An antibody Fv against a bacterial acyl-CoA thioesterase

The target was an acyl-CoA thioesterase from an Actinomycetes bacterium, a type of enzyme that hydrolyses the thioester bond of acyl-CoA.

Target sequence, possibly a single domain: MAFRQLHRVRYVECDMQGVMHNSQYLAVIDDAVDVWTHPVLEQCIASGWDFMVKRADIVWHGPARHADVLQLELDVRRWGTSSFEVGVEAIVLADGLRCVSATVTYVGVDLENRRAAAVPGFVRAHLS

Starting Fv: VH: EVQLVESGGGLVQPGGSLRLSCAASGYTDSFDWIHWVRQAPGKGLEWIGGIDLDDGDTIFSPKFKGRFTISADTSKNTAYLQMNSLRAEDTAVYYCAREGDGGTFDYWGQGTLVTVSS VL: DIQMTQSPSSLSASVGDRVTITCRASSSIIDNSLHWYQQKPGKAPKLLIYSASTLQSGVPSRFSGSRSGTDFTLTISSLQPEDFATYYCQQTNGDPTFGQGTKVEIK

This is the structural model for those sequences.
Amino acid sequence: MAFRQLHRVRYVECDMQGVMHNSQYLAVIDDAVDVWTHPVLEQCIASGWDFMVKRADIVWHGPARHADVLQLELDVRRWGTSSFEVGVEAIVLADGLRCVSATVTYVGVDLENRRAAAVPGFVRAHLS
Amino acid sequence: EVQLVESGGGLVQPGGSLRLSCAASGYTDSFDWIHWVRQAPGKGLEWIGGIDLDDGDTIFSPKFKGRFTISADTSKNTAYLQMNSLRAEDTAVYYCAREGDGGTFDYWGQGTLVTVSS
Amino acid sequence: DIQMTQSPSSLSASVGDRVTITCRASSSIIDNSLHWYQQKPGKAPKLLIYSASTLQSGVPSRFSGSRSGTDFTLTISSLQPEDFATYYCQQTNGDPTFGQGTKVEIK
């Protein structure tokens, strides 16, 4: 099940040429994942469980510029016991050109001891 | 081809300690997690815990937390199971297995026998 | 933890018989995170079916898996001599847990 979010490239996210800084794409991806997972946030807190980024593999296909609207599509590509991989495709909405593709690996953690913890069933269900 | 080889099993007295090794080979960059599973003679499979070979992070079955620890040497693609204060009930074949998609165990080693007896 | 109860604990059947093994989850498994393994005496378990119904590569088509609610079923459509083994289910919705096993013996 894919999650979709739109992001308008803000002036503060760009370099002097009006091109979005490479590092800002990870921040946009993080926000999209935050929005996507927000409906289960209270259940995660109640379970003493959270997740963190472990790895991000990002490919920049072409630039985004100030005021462009990026369409991000996110889906879970692989489930582990305590990890999951989110695939991200970002395009510039107006012309459909590929901007970024990424794979971000998350690991679940037990908030009490900060060790890896199995992904709860309600998280799997929500992100599937 | 992915291969897992357990070693370090043997006879040990009650109260003793033993360290098992699980050497992974092949395309180990496709491994993130190695799991330990044991099987007492004539009994079923029992998950002990797992470790991420990339950073050494661990997950444990609540039953085994405390007496057993899991560690790794990422430079050797090897996971270890340290077992302390061994009891007769810990007599089992100990397997290591690779985590596959969906949290499956898609590759297993041959197992190593641990016998706890006076 | 979700507990998996396998039934039967053992069975005897003849070559050619249809064999059915069931695992029942103690609570709702929200997706198809249930897997089946075959273990022959003296050998490590071998993954047969993952995600309730998908055959692992190299597994004969006589094996199939299905789900109805909290009940998961492994079926061998025509038992062969090499299918004499113990079968385990494993759930991976949270901490992995195994069923207690079903021993299949040939009459």

The site included strand residue Lys54, a strand and loop running from Arg77 to Glu85, and a loop from Arg115 to Pro120 leading into a helix bearing Gly121, Arg124 and Ala125. Binder residues are marked HC (heavy chain) or LC (light chain) and numbered sequentially along each chain; unmarked residues belong to the target. All structures and outcomes here were computed from models of the interface, not measured. Each mutant was made from the running best, initially the starting Fv, and compared with it.

The first mutant combined HC Glu99 to Gln with LC Gly94 to Tyr. The glutamate had packed against Gly80 and Thr81 and hydrogen-bonded to Thr81, including its backbone, while the glycine had grazed Ala118 and Val119. Predicted binding was greatly reduced, and no reliable pose emerged. An amide may be a poorer acceptor here than a carboxylate, or the tyrosine may have lacked room; the two effects could not be separated.

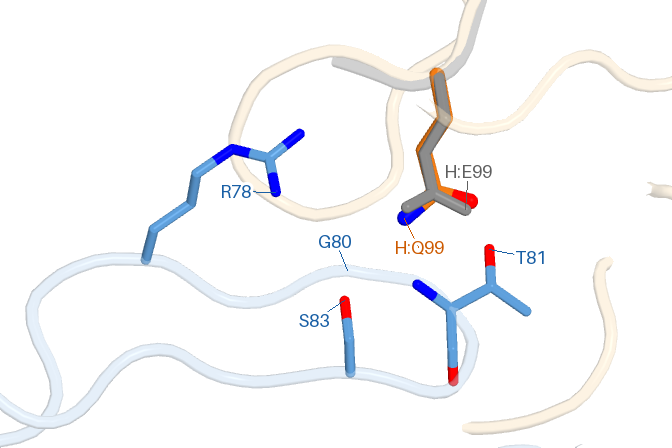
HC Glu99 to Gln, laid onto the earlier pose near Arg78, Gly80, Thr81 and Ser83, with the old side chain gray, the new one orange and target residues blue. Each close-up shows one of several predicted models, with close polar atoms joined by dashes; the text counts only contacts that most of the models share.

HC Asp52 to Trp was paired with HC Gly100 to Asp. The aspartate had formed a salt bridge with Lys54, and the glycine had lain at the fringe of Arg78 and Trp79. This mutant ranked far lower and could not be placed with confidence. Tryptophan cannot form a salt bridge, and replacing glycine can strain a loop, so either swap might have been responsible.

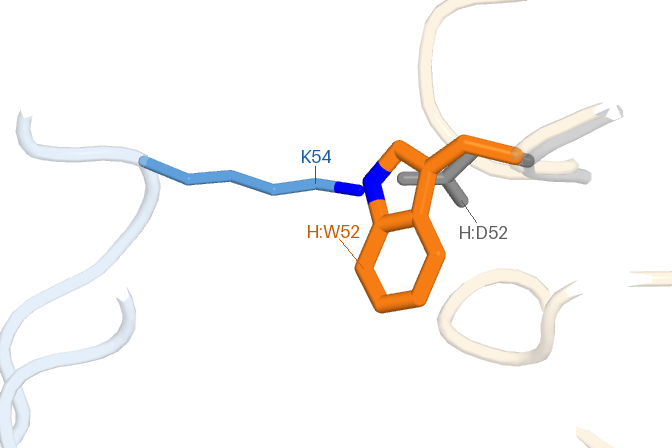
HC Asp52 to Trp, laid onto the earlier pose beside Lys54.

HC Trp33 to Tyr changed a ring that had rested on Ala116. The mutant was predicted to bind worse, and its pose was uncertain. The smaller, more polar phenol perhaps covered the alanine less well than the indole.

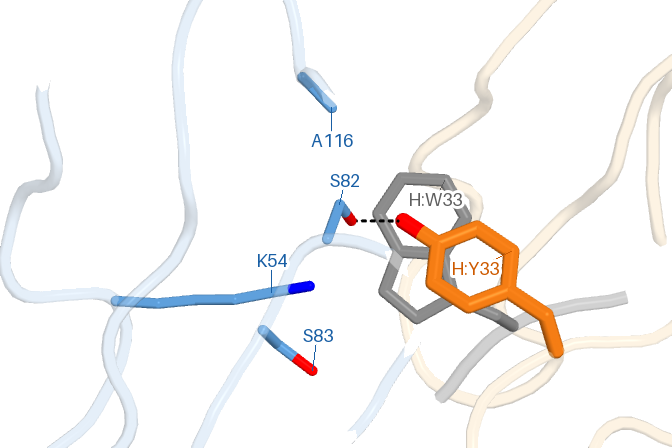
HC Trp33 to Tyr, with Lys54, Ser82, Ser83 and Ala116.

In the next mutant, HC Asp32 to Glu accompanied HC Glu99 to Val. The aspartate had made no consistent target contact, whereas the glutamate had engaged Gly80 and Thr81. The pair was expected to reduce affinity sharply, and gave no dependable pose. Valine has no polar side-chain atoms to offer Thr81, a plausible cause, although the other swap may have contributed.

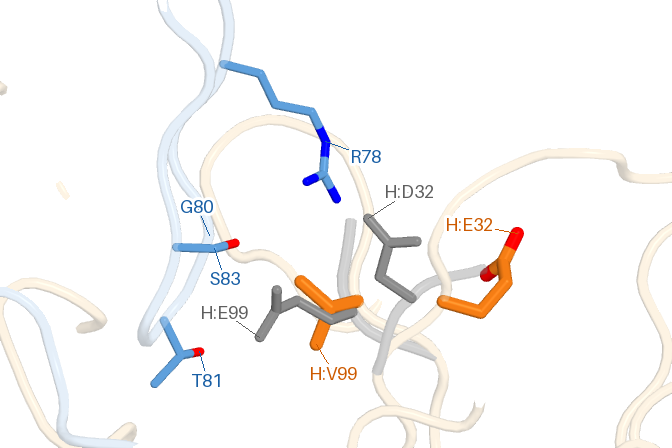
HC Glu99 to Val and HC Asp32 to Glu, laid onto the earlier pose near Arg78, Gly80, Thr81 and Ser83.

HC His35 to Gln replaced a ring that had packed against Thr81. Predicted binding improved, and this mutant became the running best. The glutamine only brushed Thr81, but salt bridges appeared from HC Asp57 to Lys54 and from LC Asp31 to Arg124, while the backbone of LC Thr92 lost a hydrogen bond to Arg124. The benefit therefore seemed indirect, with the flexible side chain perhaps letting both chains settle against the basic residues.

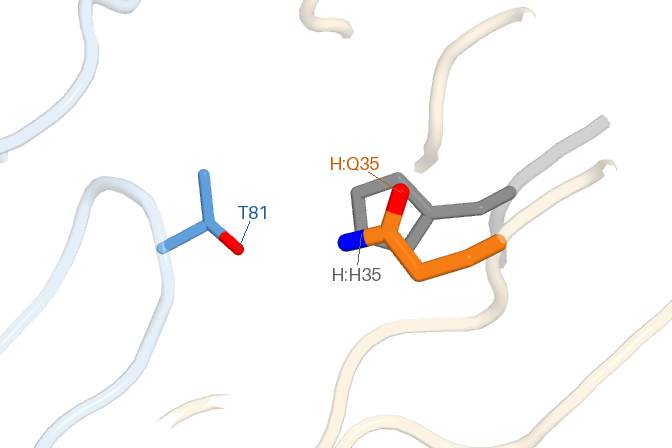
HC His35 to Gln, beside Thr81.

HC Ile59 to Trp altered a side chain that had lain against Ala117 and Ala118. The mutant ranked far below the running best, with no convincing pose. Two alanines offer a low, shallow surface, and the indole was probably too large to fit against it.

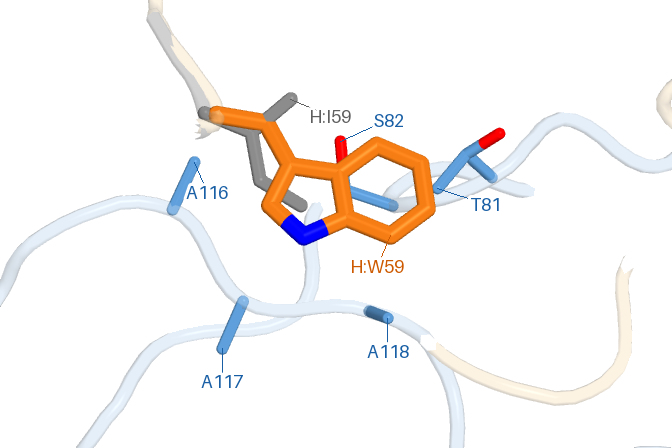
HC Ile59 to Trp, laid onto the earlier pose near Thr81, Ser82 and Ala116 to Ala118.

HC Asp32 to Glu was then tested alone, at a position that by now lightly touched Arg78. Predicted binding was reduced. The glutamate found no stable partner, and although the HC Glu99 backbone gained a hydrogen bond to Arg78, HC Phe31 lost its packing on Arg78, Trp79 and Gly80. With the charge conserved, the extra length may have unsettled the loop carrying that phenylalanine.

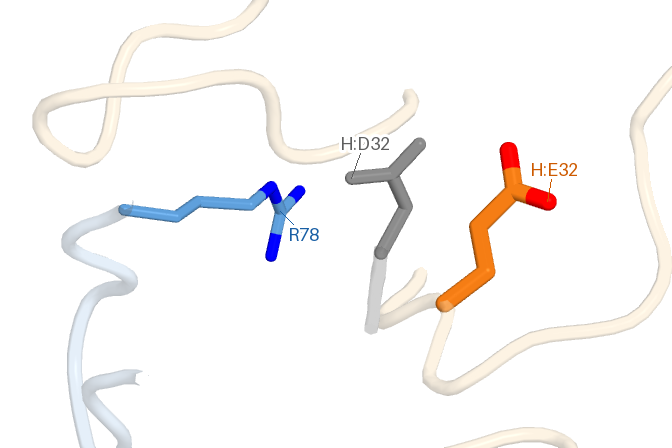
HC Asp32 to Glu, near Arg78.

HC Ile59 to Leu moved a branch point in the side chain that covered Ala117 and Ala118. This swap was expected to reduce affinity. Leucine reached only Ala117, both recently gained salt bridges disappeared, and HC Arg98 came close to the like-charged Arg78. New light-chain contacts with Gly121 and Arg124 evidently did not compensate. Since the two isomers are similarly hydrophobic, shape was the likely issue.

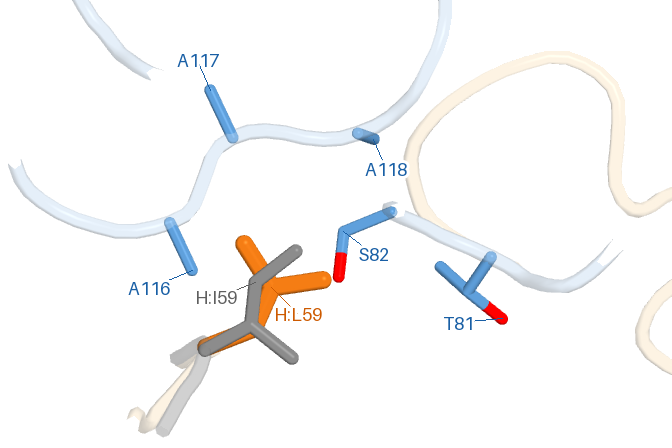
HC Ile59 to Leu, with Thr81, Ser82 and Ala116 to Ala118.

Another mutant joined HC Asp32 to Lys with HC Asp52 to Ser, changing residues that had skimmed Arg78 and paired with Lys54, respectively. It ranked lower. Neither new side chain held a steady contact. HC Trp33 gained a hydrogen bond to Ser83, but HC Phe31 left Phe84 and Thr105, and HC Arg98 approached Arg78. Removing two negative charges and adding a positive one probably suited this basic surface poorly.

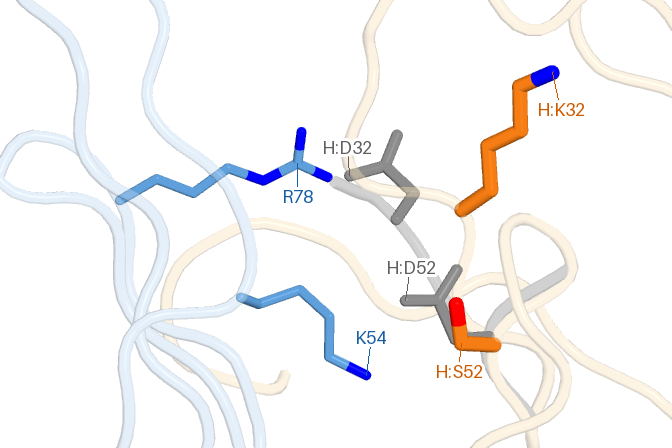
HC Asp52 to Ser and HC Asp32 to Lys, with Lys54 and Arg78.

HC Phe31 to Met was combined with LC Asn93 to His. The phenylalanine had spread across Arg78 to Gly80, Ser83 to Glu85, and Thr105; the asparagine had just reached Gly121 and Arg124. The mutant was predicted to bind much worse, and no trustworthy pose was found. A flexible methionine may not replace so broadly packed a ring, though the histidine could not be cleared of blame.

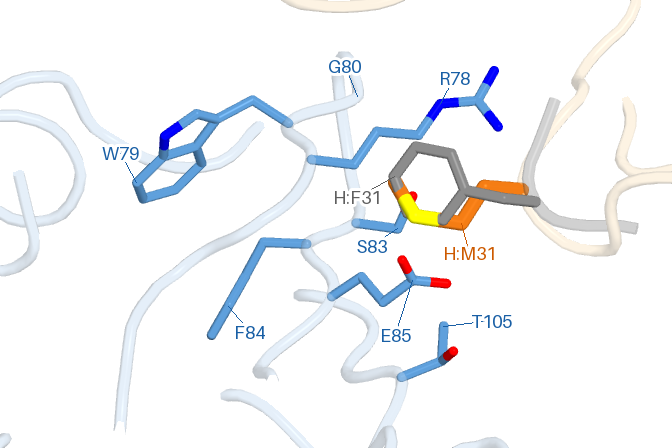
HC Phe31 to Met, with Arg78 to Gly80, Ser83 to Glu85, and Thr105.

HC Thr58 to Ser came with LC Gly94 to Lys. Both old residues had made only glancing contact, the threonine with Ala116 and the glycine with Thr81, Ala118 and Val119. Predicted binding fell. The serine stayed near Ala116, but the lysine packed on Ser47 and the pose shifted. HC Trp33 moved onto Gly80 and Thr81, while HC Asp29 lost a salt bridge to Arg78 and HC Phe31 lost packing on Arg78 and Trp79. A long side chain in place of glycine could have forced the move, but it was not tested alone.

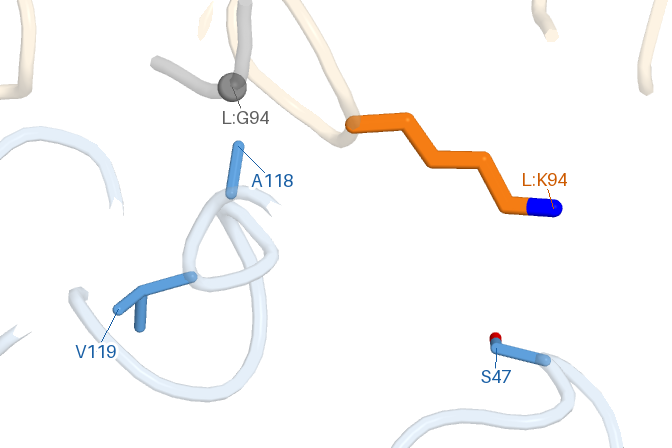
LC Gly94 to Lys, with Ser47, Ala118 and Val119.

HC Asp52 to Asn exchanged the carboxylate paired with Lys54 for an amide of similar size. The mutant ranked far lower and lacked a reliable pose. This single swap suggested that the charge mattered. However, the mutant with serine here had kept a pose, so the missing salt bridge did not fully explain the size of the drop.

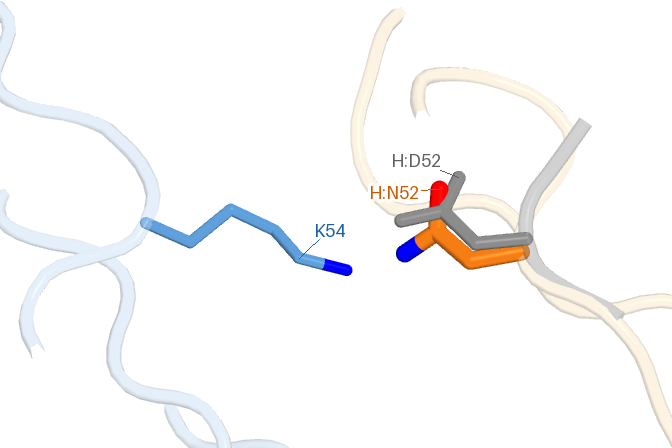
HC Asp52 to Asn, laid onto the earlier pose beside Lys54.

LC Ile30 to Asn was made together with LC Asp95 to Pro. The isoleucine had packed on Ala125, and the aspartate had scarcely met Ala118. Together they were expected to enhance affinity, and both entered the running best. The asparagine kept the Ala125 contact, and the proline packed on Ala118. Hydrogen bonds formed from HC Ser30 to Glu85 and from the HC Gly102 backbone to Arg124, although the HC Asp57 and LC Asp31 salt bridges were lost. A nonpolar ring plausibly suited the alanine better than a carboxylate, but neither swap could be credited alone.

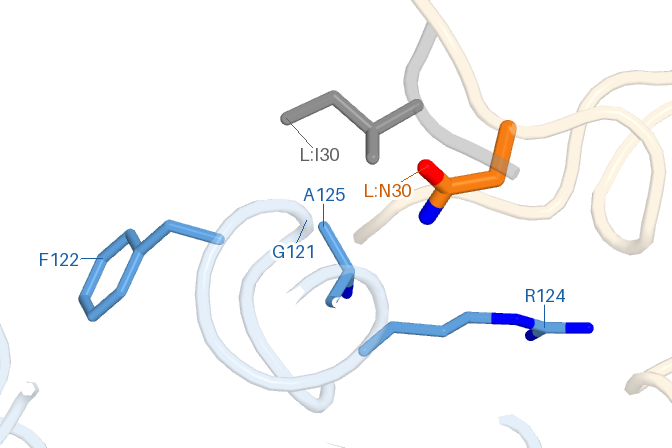
LC Ile30 to Asn, with Gly121, Phe122, Arg124 and Ala125.

HC Ile59 to Tyr returned to the residue covering Ala117 and Ala118. Predicted binding dropped steeply, leaving no credible pose. As with tryptophan, a rigid ring probably needed more room than the site allowed.

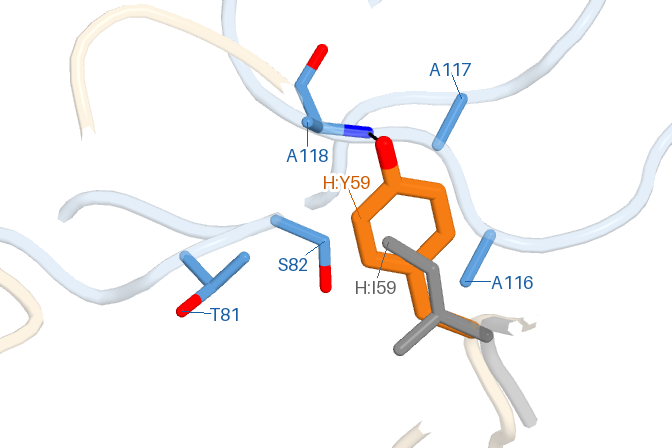
HC Ile59 to Tyr, with Thr81, Ser82 and Ala116 to Ala118.

HC Ile59 to Phe placed a ring without a hydroxyl at the same alanine contact. It too was predicted to bind much worse and could not be positioned reliably. That pointed to bulk and shape, more than polarity, as the difficulty.

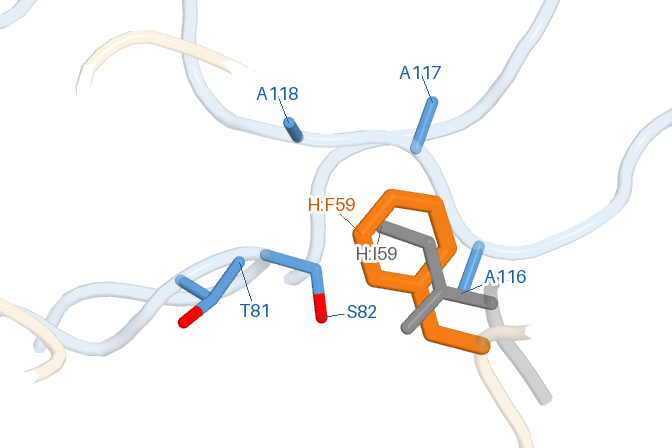
HC Ile59 to Phe, with Thr81, Ser82 and Ala116 to Ala118.

LC Asn93 to Asp added a charge to a residue that had packed on Gly121. The mutant ranked higher and became the running best. The aspartate stayed on Gly121, and LC Asn30 gained a hydrogen bond to that residue's backbone, while HC Phe31 lost its packing on Arg78, Trp79 and Gly80. A negative charge may be favorable near Arg124 and the start of the helix, but no new salt bridge appeared, and the contacts explained the gain only in part.

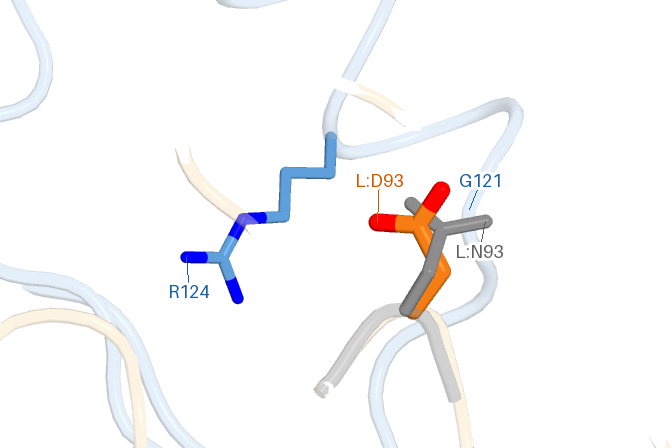
LC Asn93 to Asp, with Gly121 and Arg124.

This mutant was the best overall, carrying HC His35 to Gln, LC Ile30 to Asn, LC Asn93 to Asp and LC Asp95 to Pro. It ranked far above the starting Fv, although its predicted interface was only moderately confident.

Final Fv: VH: EVQLVESGGGLVQPGGSLRLSCAASGYTDSFDWIQWVRQAPGKGLEWIGGIDLDDGDTIFSPKFKGRFTISADTSKNTAYLQMNSLRAEDTAVYYCAREGDGGTFDYWGQGTLVTVSS VL: DIQMTQSPSSLSASVGDRVTITCRASSSINDNSLHWYQQKPGKAPKLLIYSASTLQSGVPSRFSGSRSGTDFTLTISSLQPEDFATYYCQQTDGPPTFGQGTKVEIK

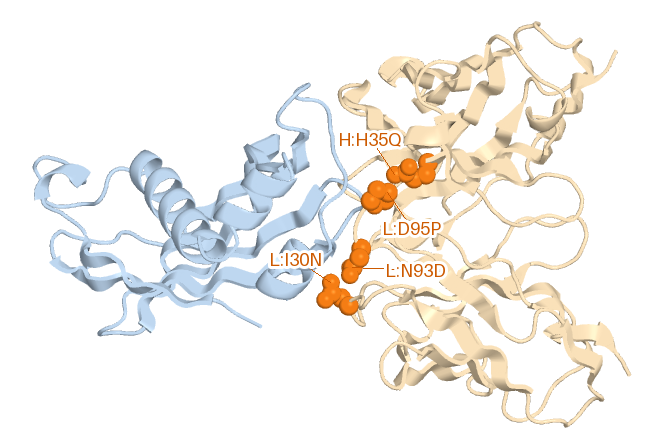
The final complex, with the target pale blue, the binder pale orange and side chains that differ from the start as orange spheres.

On the heavy chain, the predictions favored carboxylates facing Lys54, supplied by HC Asp52 and HC Asp55, and glutamate at HC 99 to hydrogen-bond with Thr81. HC Gly102 and HC Gly103 paired with the backbone of Trp79, and HC Asp101 lay against Arg78. The preferred packing residues were isoleucine at HC 59, over Ala117 and Ala118, tryptophan at HC 33, and probably phenylalanine at HC 31, which ended against Lys54, Ser83 and Thr105. Glutamine was favored over histidine at HC 35. The evidence for HC 31 and HC 99 came only from paired swaps.

On the light chain, the predictions favored small polar residues along the helix: LC Asn30 and LC Asp93 at Gly121, with LC Asn32, LC Ser33 and LC Thr92 hydrogen-bonding to Arg124. LC Gly94 bonded to the backbone of Val119, and LC Pro95 covered Ala118. They disfavored aromatic rings or leucine at HC 59, loss of the charge at HC 52, a longer side chain at HC 32 and, less certainly, bulk at LC 94.